Biochemist: The target is a bacterial plasmid stabilization system protein: MSSSKFEIKVDPKASRDIKKLQYANPTVTKRIVKLIDSLSFNPYSGKHLKGKKQGCYSLRSGDYRIIYEVHSPQKVVHIIRIGHRKDIYR

The starting nanobody, numbered sequentially, is: QVKLEESGGGLVQAGGSLRLSCAASGRTLLLFYMGWFRQTPGKERELVAAISYTGSSIHYADSVKGRFTISRDNAKSTVYLQMNSLKPEDTAVYYCAARLLGESDYYWGPGTQVTVSS

Folding the sequences together gives this model.
């Protein structure tokens, strides 16, 4: 328990992403949820994405990616997309 | 879509302990943020404790910190609230609540009465 803990918020698109993944690949989903859960305490553990998106990061689990933003003043991690690396850049 | 059922409530003397359980059916708890809420007559439900999807993040109301422990066993589709050093002011109906990842609304159990006598 820590006062620096971040709240996890999930974009509607990411919610649909994870629901589809749960149906198609439950084992990968378990790994992904563990990574999402870990972001409460380690929000900057992902690779910082380059370009125009401020605070945007990517965590990887094999061929899968979690795309998220970190909103430091509000202590929020906003999960944007979850998916296979081949699909997530479409 | 998920159904919740609490158990373990009852009457206990001040200083005593109770362990509440919340059994889920319909689907696994992996994608659910889980919590315990309580309500006394004439007041709104208040959050008592919350636990994240795999249990890595836990929150307690200030009034119960150090006395209550929330835990989850996703394999058994069950969430627990261990309540120690109970006080009369802990008397309430306790509700198990589940919020699916990405949604804002909770699914609620029917509640279980906890009564702490002085």
């Amino acid at each position: 328990m820590s006062s620096s803990k971040f709240e996890i918020k999930v974009d509607p698109k990411a919610s649909r992403d994870i629901k589809k993944l749960q149906y198609a690949n439950p084992t990968v989903t378990k790994r992904i949820v563990k990574l999402i859960d870990s972001l409460s305490f380690n929000p900057y553990s992902g690779k910082h994405l380059k370009g125009k998106k401020q605070g945007c990061y990517s965590l990887r689990s094999g061929d899968y990616r979690i795309i998220y933003e970190v909103h430091s003043p509000q202590k929020v991690v906003h999960i944007i997309r979850i998916g296979h690396r081949k699909d997530i850049y479409r | 879509q998920v159904k919740l059922e609490e158990s373990g409530g009852g009457l206990v003397q001040a200083g005593g302990s109770l362990r509440l359980s919340c059994a889920a059916s319909g689907r696994t708890l992996l994608l659910f943020y889980m919590g315990w809420f309580r309500q006394t007559p004439g007041k709104e439900r208040e959050l008592v404790a919350a636990i994240s999807y795999t249990g890595s993040s836990i929150h307690y109301a200030d009034s119960v910190k150090g006395r209550f422990t929330i835990s989850r066993d996703n394999a058994k589709s069950t969430v627990y609230l261990q309540m120690n050093s109970l006080k009369p002011e802990d008397t309430a109906v306790y509700y198990c609540a589940a919020r699916l990842l990405g949604e804002s609304d909770y699914y609620w159990g029917p509640g279980t009465q906890v009564t702490v006598s002085s």

Structural biologist: All structures and binding effects here are computed predictions that experiments would have to confirm.

Biochemist: The first trial is S57D/E103D. Binder S57 hydrogen-bonds to target K5 and rests on F41, while binder E103 forms a salt bridge with target K19. What happens?

Structural biologist: The pair is predicted to destabilize the complex severely, and no reliable pose emerges. D57 may be repelled by target D37, and the shorter D103 may struggle to reach K19. The starting design remains the running best.

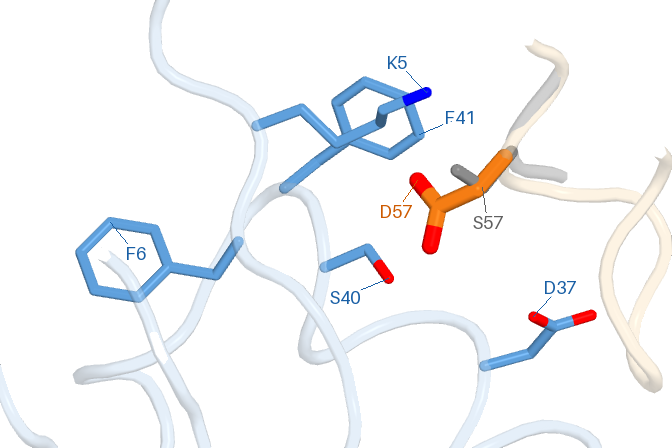
S57D overlaid on the earlier pose near target K5, D37 and F41, with the old side chain gray, the new orange and target residues blue. Here and below, any dashes link polar atoms that lie close in one sampled model; only those that persist from model to model count as bonds in the text.

Biochemist: What about L31K/T54Q? L31 touches target Q22, and T54 touches target V33 and hydrogen-bonds to D37 through both backbone and side chain.

Structural biologist: They are predicted to diminish binding sharply and are dropped. Without a dependable pose, I can only suggest that glutamine is too long to reproduce threonine's bonds.

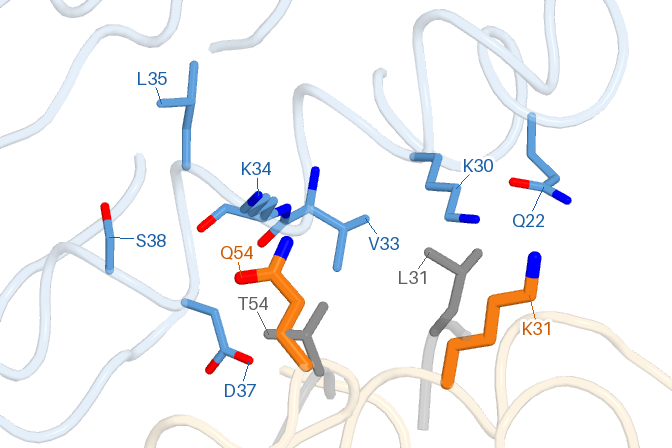
L31K/T54Q superimposed on the earlier pose, with target Q22, V33 and D37.

Biochemist: L31Y/S56N changes the same leucine and a serine that hydrogen-bonds to target D37. How does it fare?

Structural biologist: It is predicted to be neutral, so the running best stands. The binder shifts: Y31 finds no lasting partner, while N56 bonds to target K5 and the D37 backbone and touches F41. New CDR1 contacts may offset those that CDR3 loses with target S15 and K19.

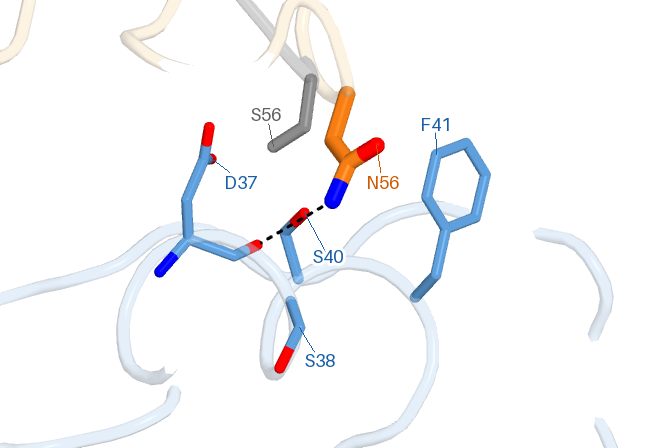
S56N beside target D37, S38 and F41.

Biochemist: And L100Y/L101F, in CDR3? L100 lies against target K19, while L101 touches target V10 and bonds through its backbone to S15.

Structural biologist: This is predicted to boost binding and becomes the running best. Those contacts survive, and F101 also packs against target S15, I18, I36 and I82. Fuller coverage of this largely hydrophobic patch may help, though either mutation could be responsible.

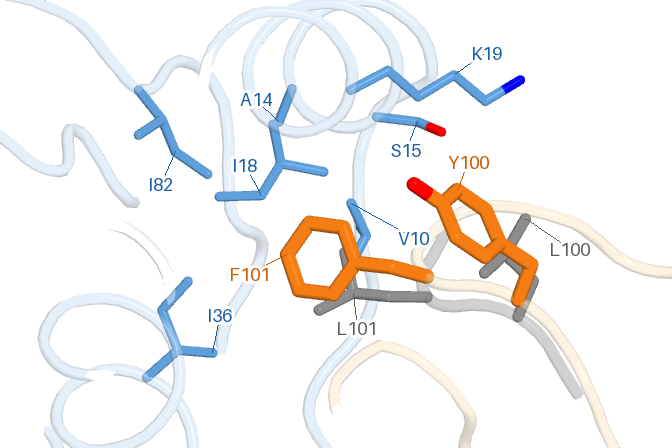
L100Y/L101F among target V10, I18, K19, I36 and I82.

Biochemist: Next is T54K/S56H. Both original residues hydrogen-bond to target D37, and T54 also touches target V33 and K34.

Structural biologist: The combination is predicted to be strongly deleterious, with no trustworthy pose, and is set aside. Lysine might seem suited to an aspartate, but it probably fits poorly in threonine's place and brings positive charge near target K30 and K34.

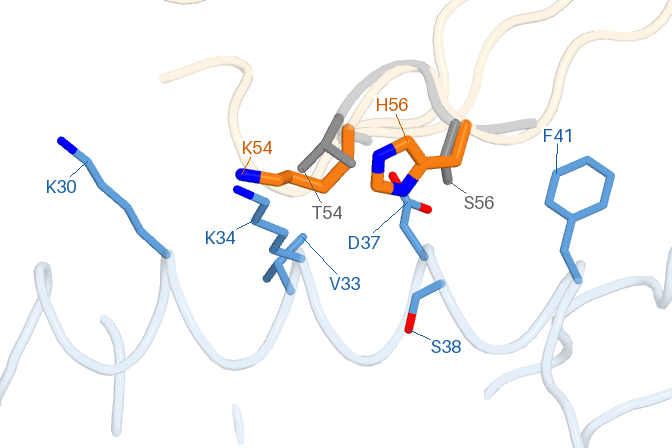
T54K/S56H placed on the earlier pose near target K30, K34 and D37.

Biochemist: What does L30Y/S56I do? L30 sits against target T29, K30 and V33, and S56 bonds to the backbone of target D37.

Structural biologist: It is predicted to stabilize the complex, and both mutations carry forward. Y30 retains the packing and adds a hydrogen bond to target Q22. I56 trades its predecessor's bond for packing against target D37, S38 and F41. Either the new bond or the added nonpolar surface could explain the gain.

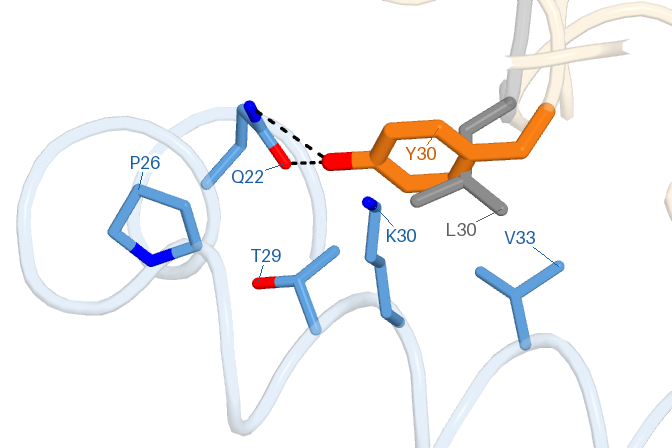
L30Y with target Q22, T29, K30 and V33.

Biochemist: Then L31F/F101W? L31 contacts target Q22, and F101 covers target V10, I18, I36 and I82.

Structural biologist: That is predicted to diminish binding greatly, so neither is kept. The binder's placement becomes uncertain. Tryptophan may be too large for the patch, or phenylalanine too bulky at position 31.

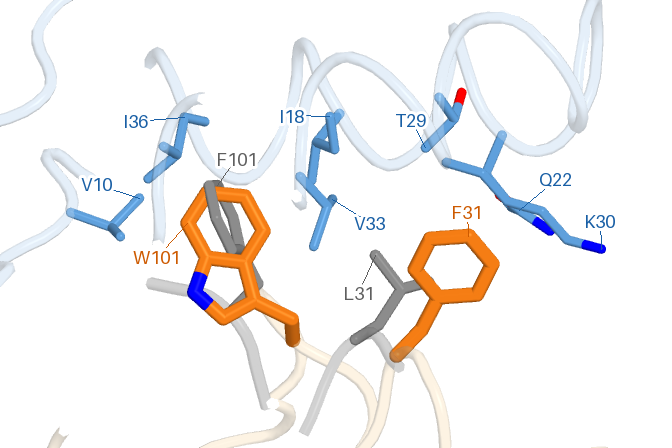
L31F/F101W with target V10, I18, Q22 and I36.

Biochemist: How about Y53H/I58Q, in CDR2? Y53 leans on target V33 and D37, with a backbone bond to the latter. The backbone of I58 bonds to target K5.

Structural biologist: The pair is predicted to destabilize the complex markedly and is discarded. Both backbone bonds persist, and H53 still touches V33 while exchanging packing on D37 for another hydrogen bond. Binder F101 loses target I82, but these modest changes don't explain so large a drop.

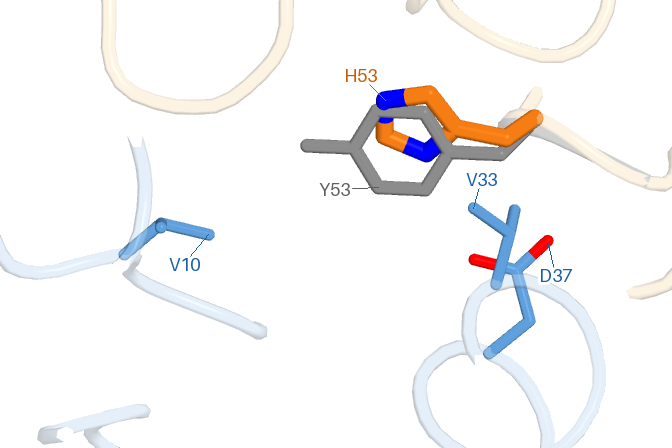
Y53H near target V10, V33 and D37.

Biochemist: I58V/F101I changes that same K5 partner and the phenylalanine on the target's hydrophobic patch. What is the result?

Structural biologist: It is predicted to be beneficial, giving a new running best. The backbone bonds to target K5 and S15 remain. I101 touches target V10 and I18 but no longer reaches I36 or I82, so broader contact isn't necessarily better. Isoleucine may fit more comfortably, or V58 may supply the gain.

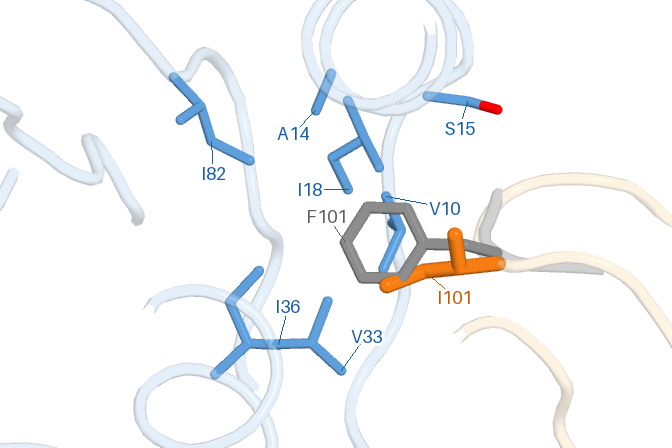
F101I among target V10, S15, I18, I36 and I82.

Biochemist: And T54D/G102A? T54 packs against target K34 and D37 and bonds to D37, while G102 only grazes target V10 and S15.

Structural biologist: They are predicted to be highly deleterious, yield no convincing pose, and are left behind. D54 probably repels target D37, and alanine may crowd the CDR3 loop or restrict its shape.

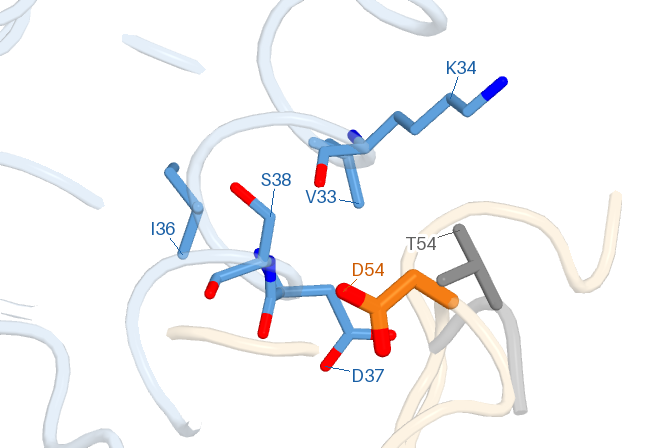
T54D overlaid on the earlier pose beside target V33, K34 and D37.

Biochemist: Y30L/Y100L restores two starting residues. Y30 currently bonds to target Q22 and touches K30, and Y100 rests on target K19. What follows?

Structural biologist: The reversion is predicted to diminish binding, so both tyrosines stay. L30 packs against target T29, K30 and V33, and L100 still meets K19. The missing Q22 bond is a plausible cause, although position 100 may also contribute.

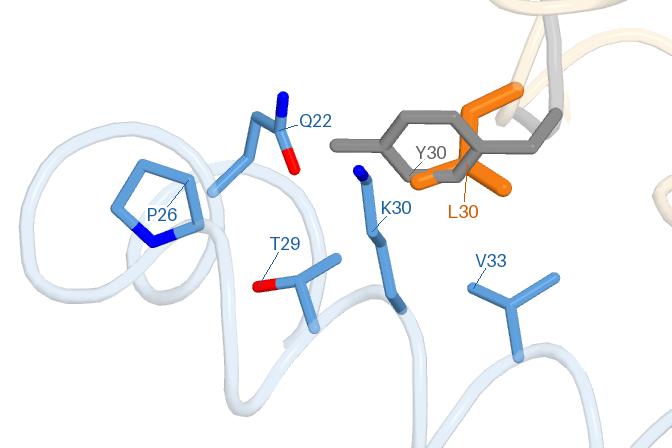
Y30L beside target Q22, T29, K30 and V33.

Biochemist: What of Y53N/I56R? Y53 lies on target V33 and D37, and I56 on target D37 and F41.

Structural biologist: This is predicted to destabilize the complex greatly and isn't retained. The binder adopts a different pose, with N53 bonding to target S15 and R56 touching target P12. Removing both packing side chains probably undermines CDR2's original seating.

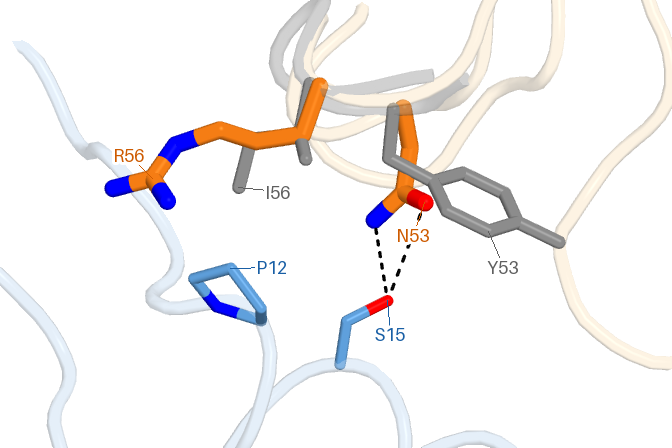
Y53N/I56R near target P12 and S15, with the old binder superimposed on the new pose.

Biochemist: Y30M/L31I replaces both CDR1 residues that contact target Q22. How does that compare?

Structural biologist: It is predicted to diminish binding steeply, and the running best holds. In a shifted pose, M30 touches target I18, Q22 and T29, while I31 has no consistent contact. Binder Y100 loses target K19, and I101 its bond to target S15, suggesting that CDR1 helps position CDR3.

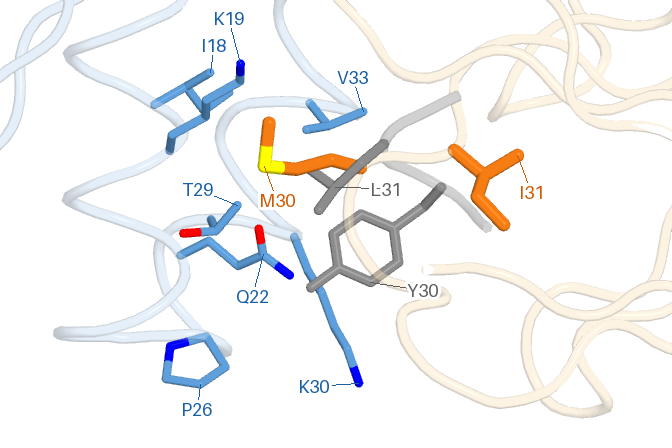
Y30M/L31I with target I18, Q22, T29 and K30.

Biochemist: Now Y30W/T54V. Y30 hydrogen-bonds to target Q22, and T54 to target D37.

Structural biologist: The pair is predicted to be strongly deleterious and is dropped. W30 packs against target Q22, T29, K30 and V33 without the hydrogen bond. V54 keeps threonine's packing and backbone bond but lacks the hydroxyl that bonded to D37. Either lost bond could matter.

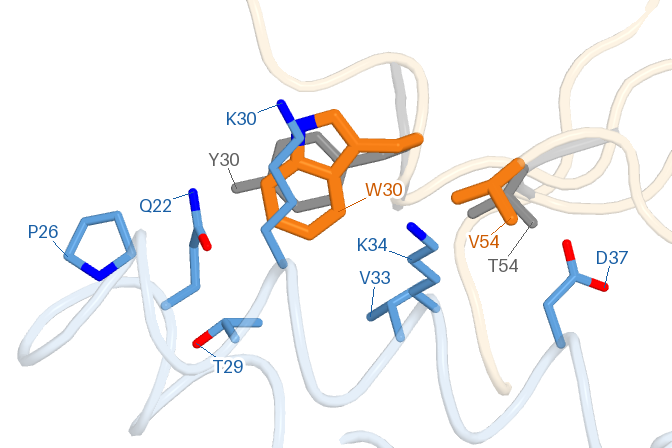
Y30W/T54V alongside target Q22, K30, K34 and D37.

Biochemist: What happens with V58E/Y100V? V58 has the backbone bond to target K5, and Y100 sits against target K19.

Structural biologist: They are predicted to destabilize the complex substantially, so neither carries forward. The binder moves, leaving E58 just brushing target S3 and S4, and V100 hardly reaching target Q22. Binder Y30 also loses its Q22 bond. The smaller residue at 100 or the charge at 58 may unsettle the arrangement.

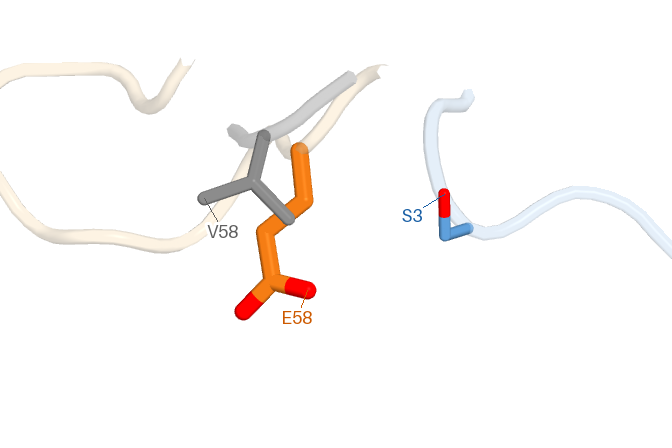
V58E near target S3.

Biochemist: And Y53V/T54R? Both original residues engage target D37, with Y53 also on target V33 and T54 on target K34.

Structural biologist: This is predicted to diminish binding severely, with no credible pose, and is rejected. Valine offers less packing surface than tyrosine, and arginine probably cannot mimic threonine's short-range bond despite its complementary charge.

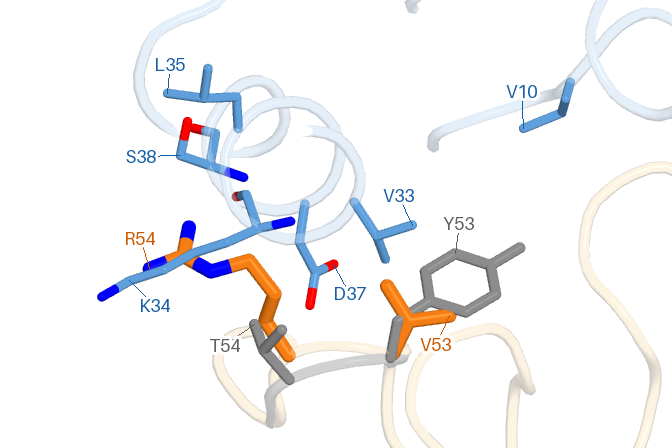
Y53V/T54R placed on the earlier pose with target V33, K34 and D37.

Biochemist: How does I56L/G102L fare? I56 contacts target D37 and F41, and G102 skims target V10 and S15.

Structural biologist: It is predicted to be very deleterious, leaving the running best unchanged. No pose is reliable. Replacing glycine with leucine is the more drastic change and may crowd the loop, but altered branching at 56 could also matter.

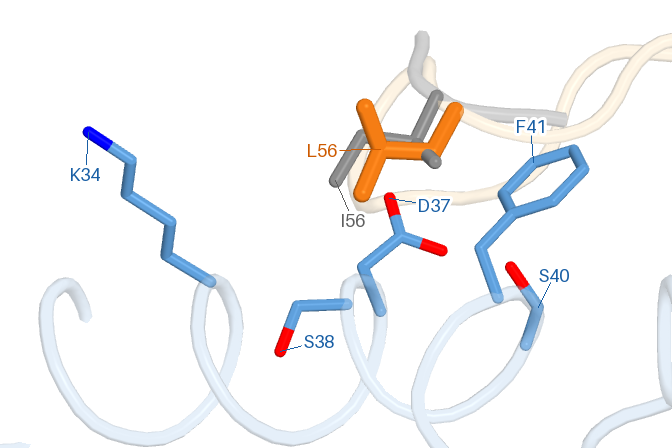
I56L superimposed on the earlier pose near target D37, S38 and F41.

Biochemist: What about Y30W/E103Q? Y30 bonds to target Q22, and E103 makes the salt bridge with target K19.

Structural biologist: The pair is predicted to be neutral and isn't adopted. W30 spreads over target Q22, T29, K30 and V33, while Q103 only grazes target S15 and K19. Unless the effects cancel, the salt bridge seems dispensable. Tolerance of W30 here also points to T54V as the likelier problem in Y30W/T54V.

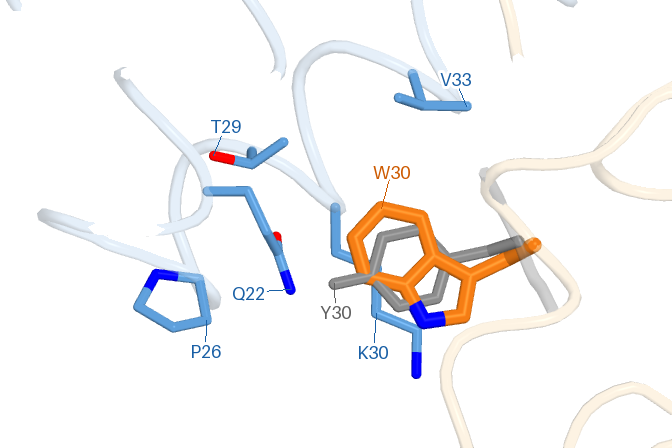
Y30W against target Q22, T29, K30 and V33.

Biochemist: Which design is best overall?

Structural biologist: The one carrying L30Y/S56I/I58V/L100Y/L101I, which has a confidently modelled interface and is predicted to bind far better than the start: QVKLEESGGGLVQAGGSLRLSCAASGRTLYLFYMGWFRQTPGKERELVAAISYTGISVHYADSVKGRFTISRDNAKSTVYLQMNSLKPEDTAVYYCAARYIGESDYYWGPGTQVTVSS

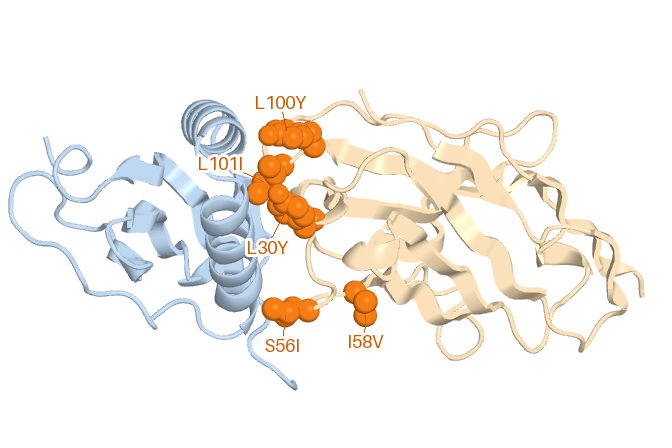
The whole final complex, with the target pale blue, the binder pale orange and side chains that differ from the start as orange spheres.

Biochemist: So what does this target want from a binder?

Structural biologist: The predictions favor a CDR2 built around target D37, with small hydroxyl side chains at binder 52 and 54 to hydrogen-bond to it. Alongside them, they favor tyrosine at 53 against target V33 and isoleucine at 56 against target F41. Binder S57 and the backbone of V58 hold target K5.

In CDR1, they favor a large aromatic at 30, such as tyrosine bonding to target Q22, with leucine at 31. In CDR3, they favor tyrosine at 100 on target K19 and a moderately sized hydrophobic residue at 101 on target V10 and I18. The charge at binder 103 appears less important.

They argue against replacing binder Y53, T54 or G102, placing acids at 57 or 58, or enlarging 101 to tryptophan. Since every trial pairs two mutations, each of these single-position preferences remains an inference.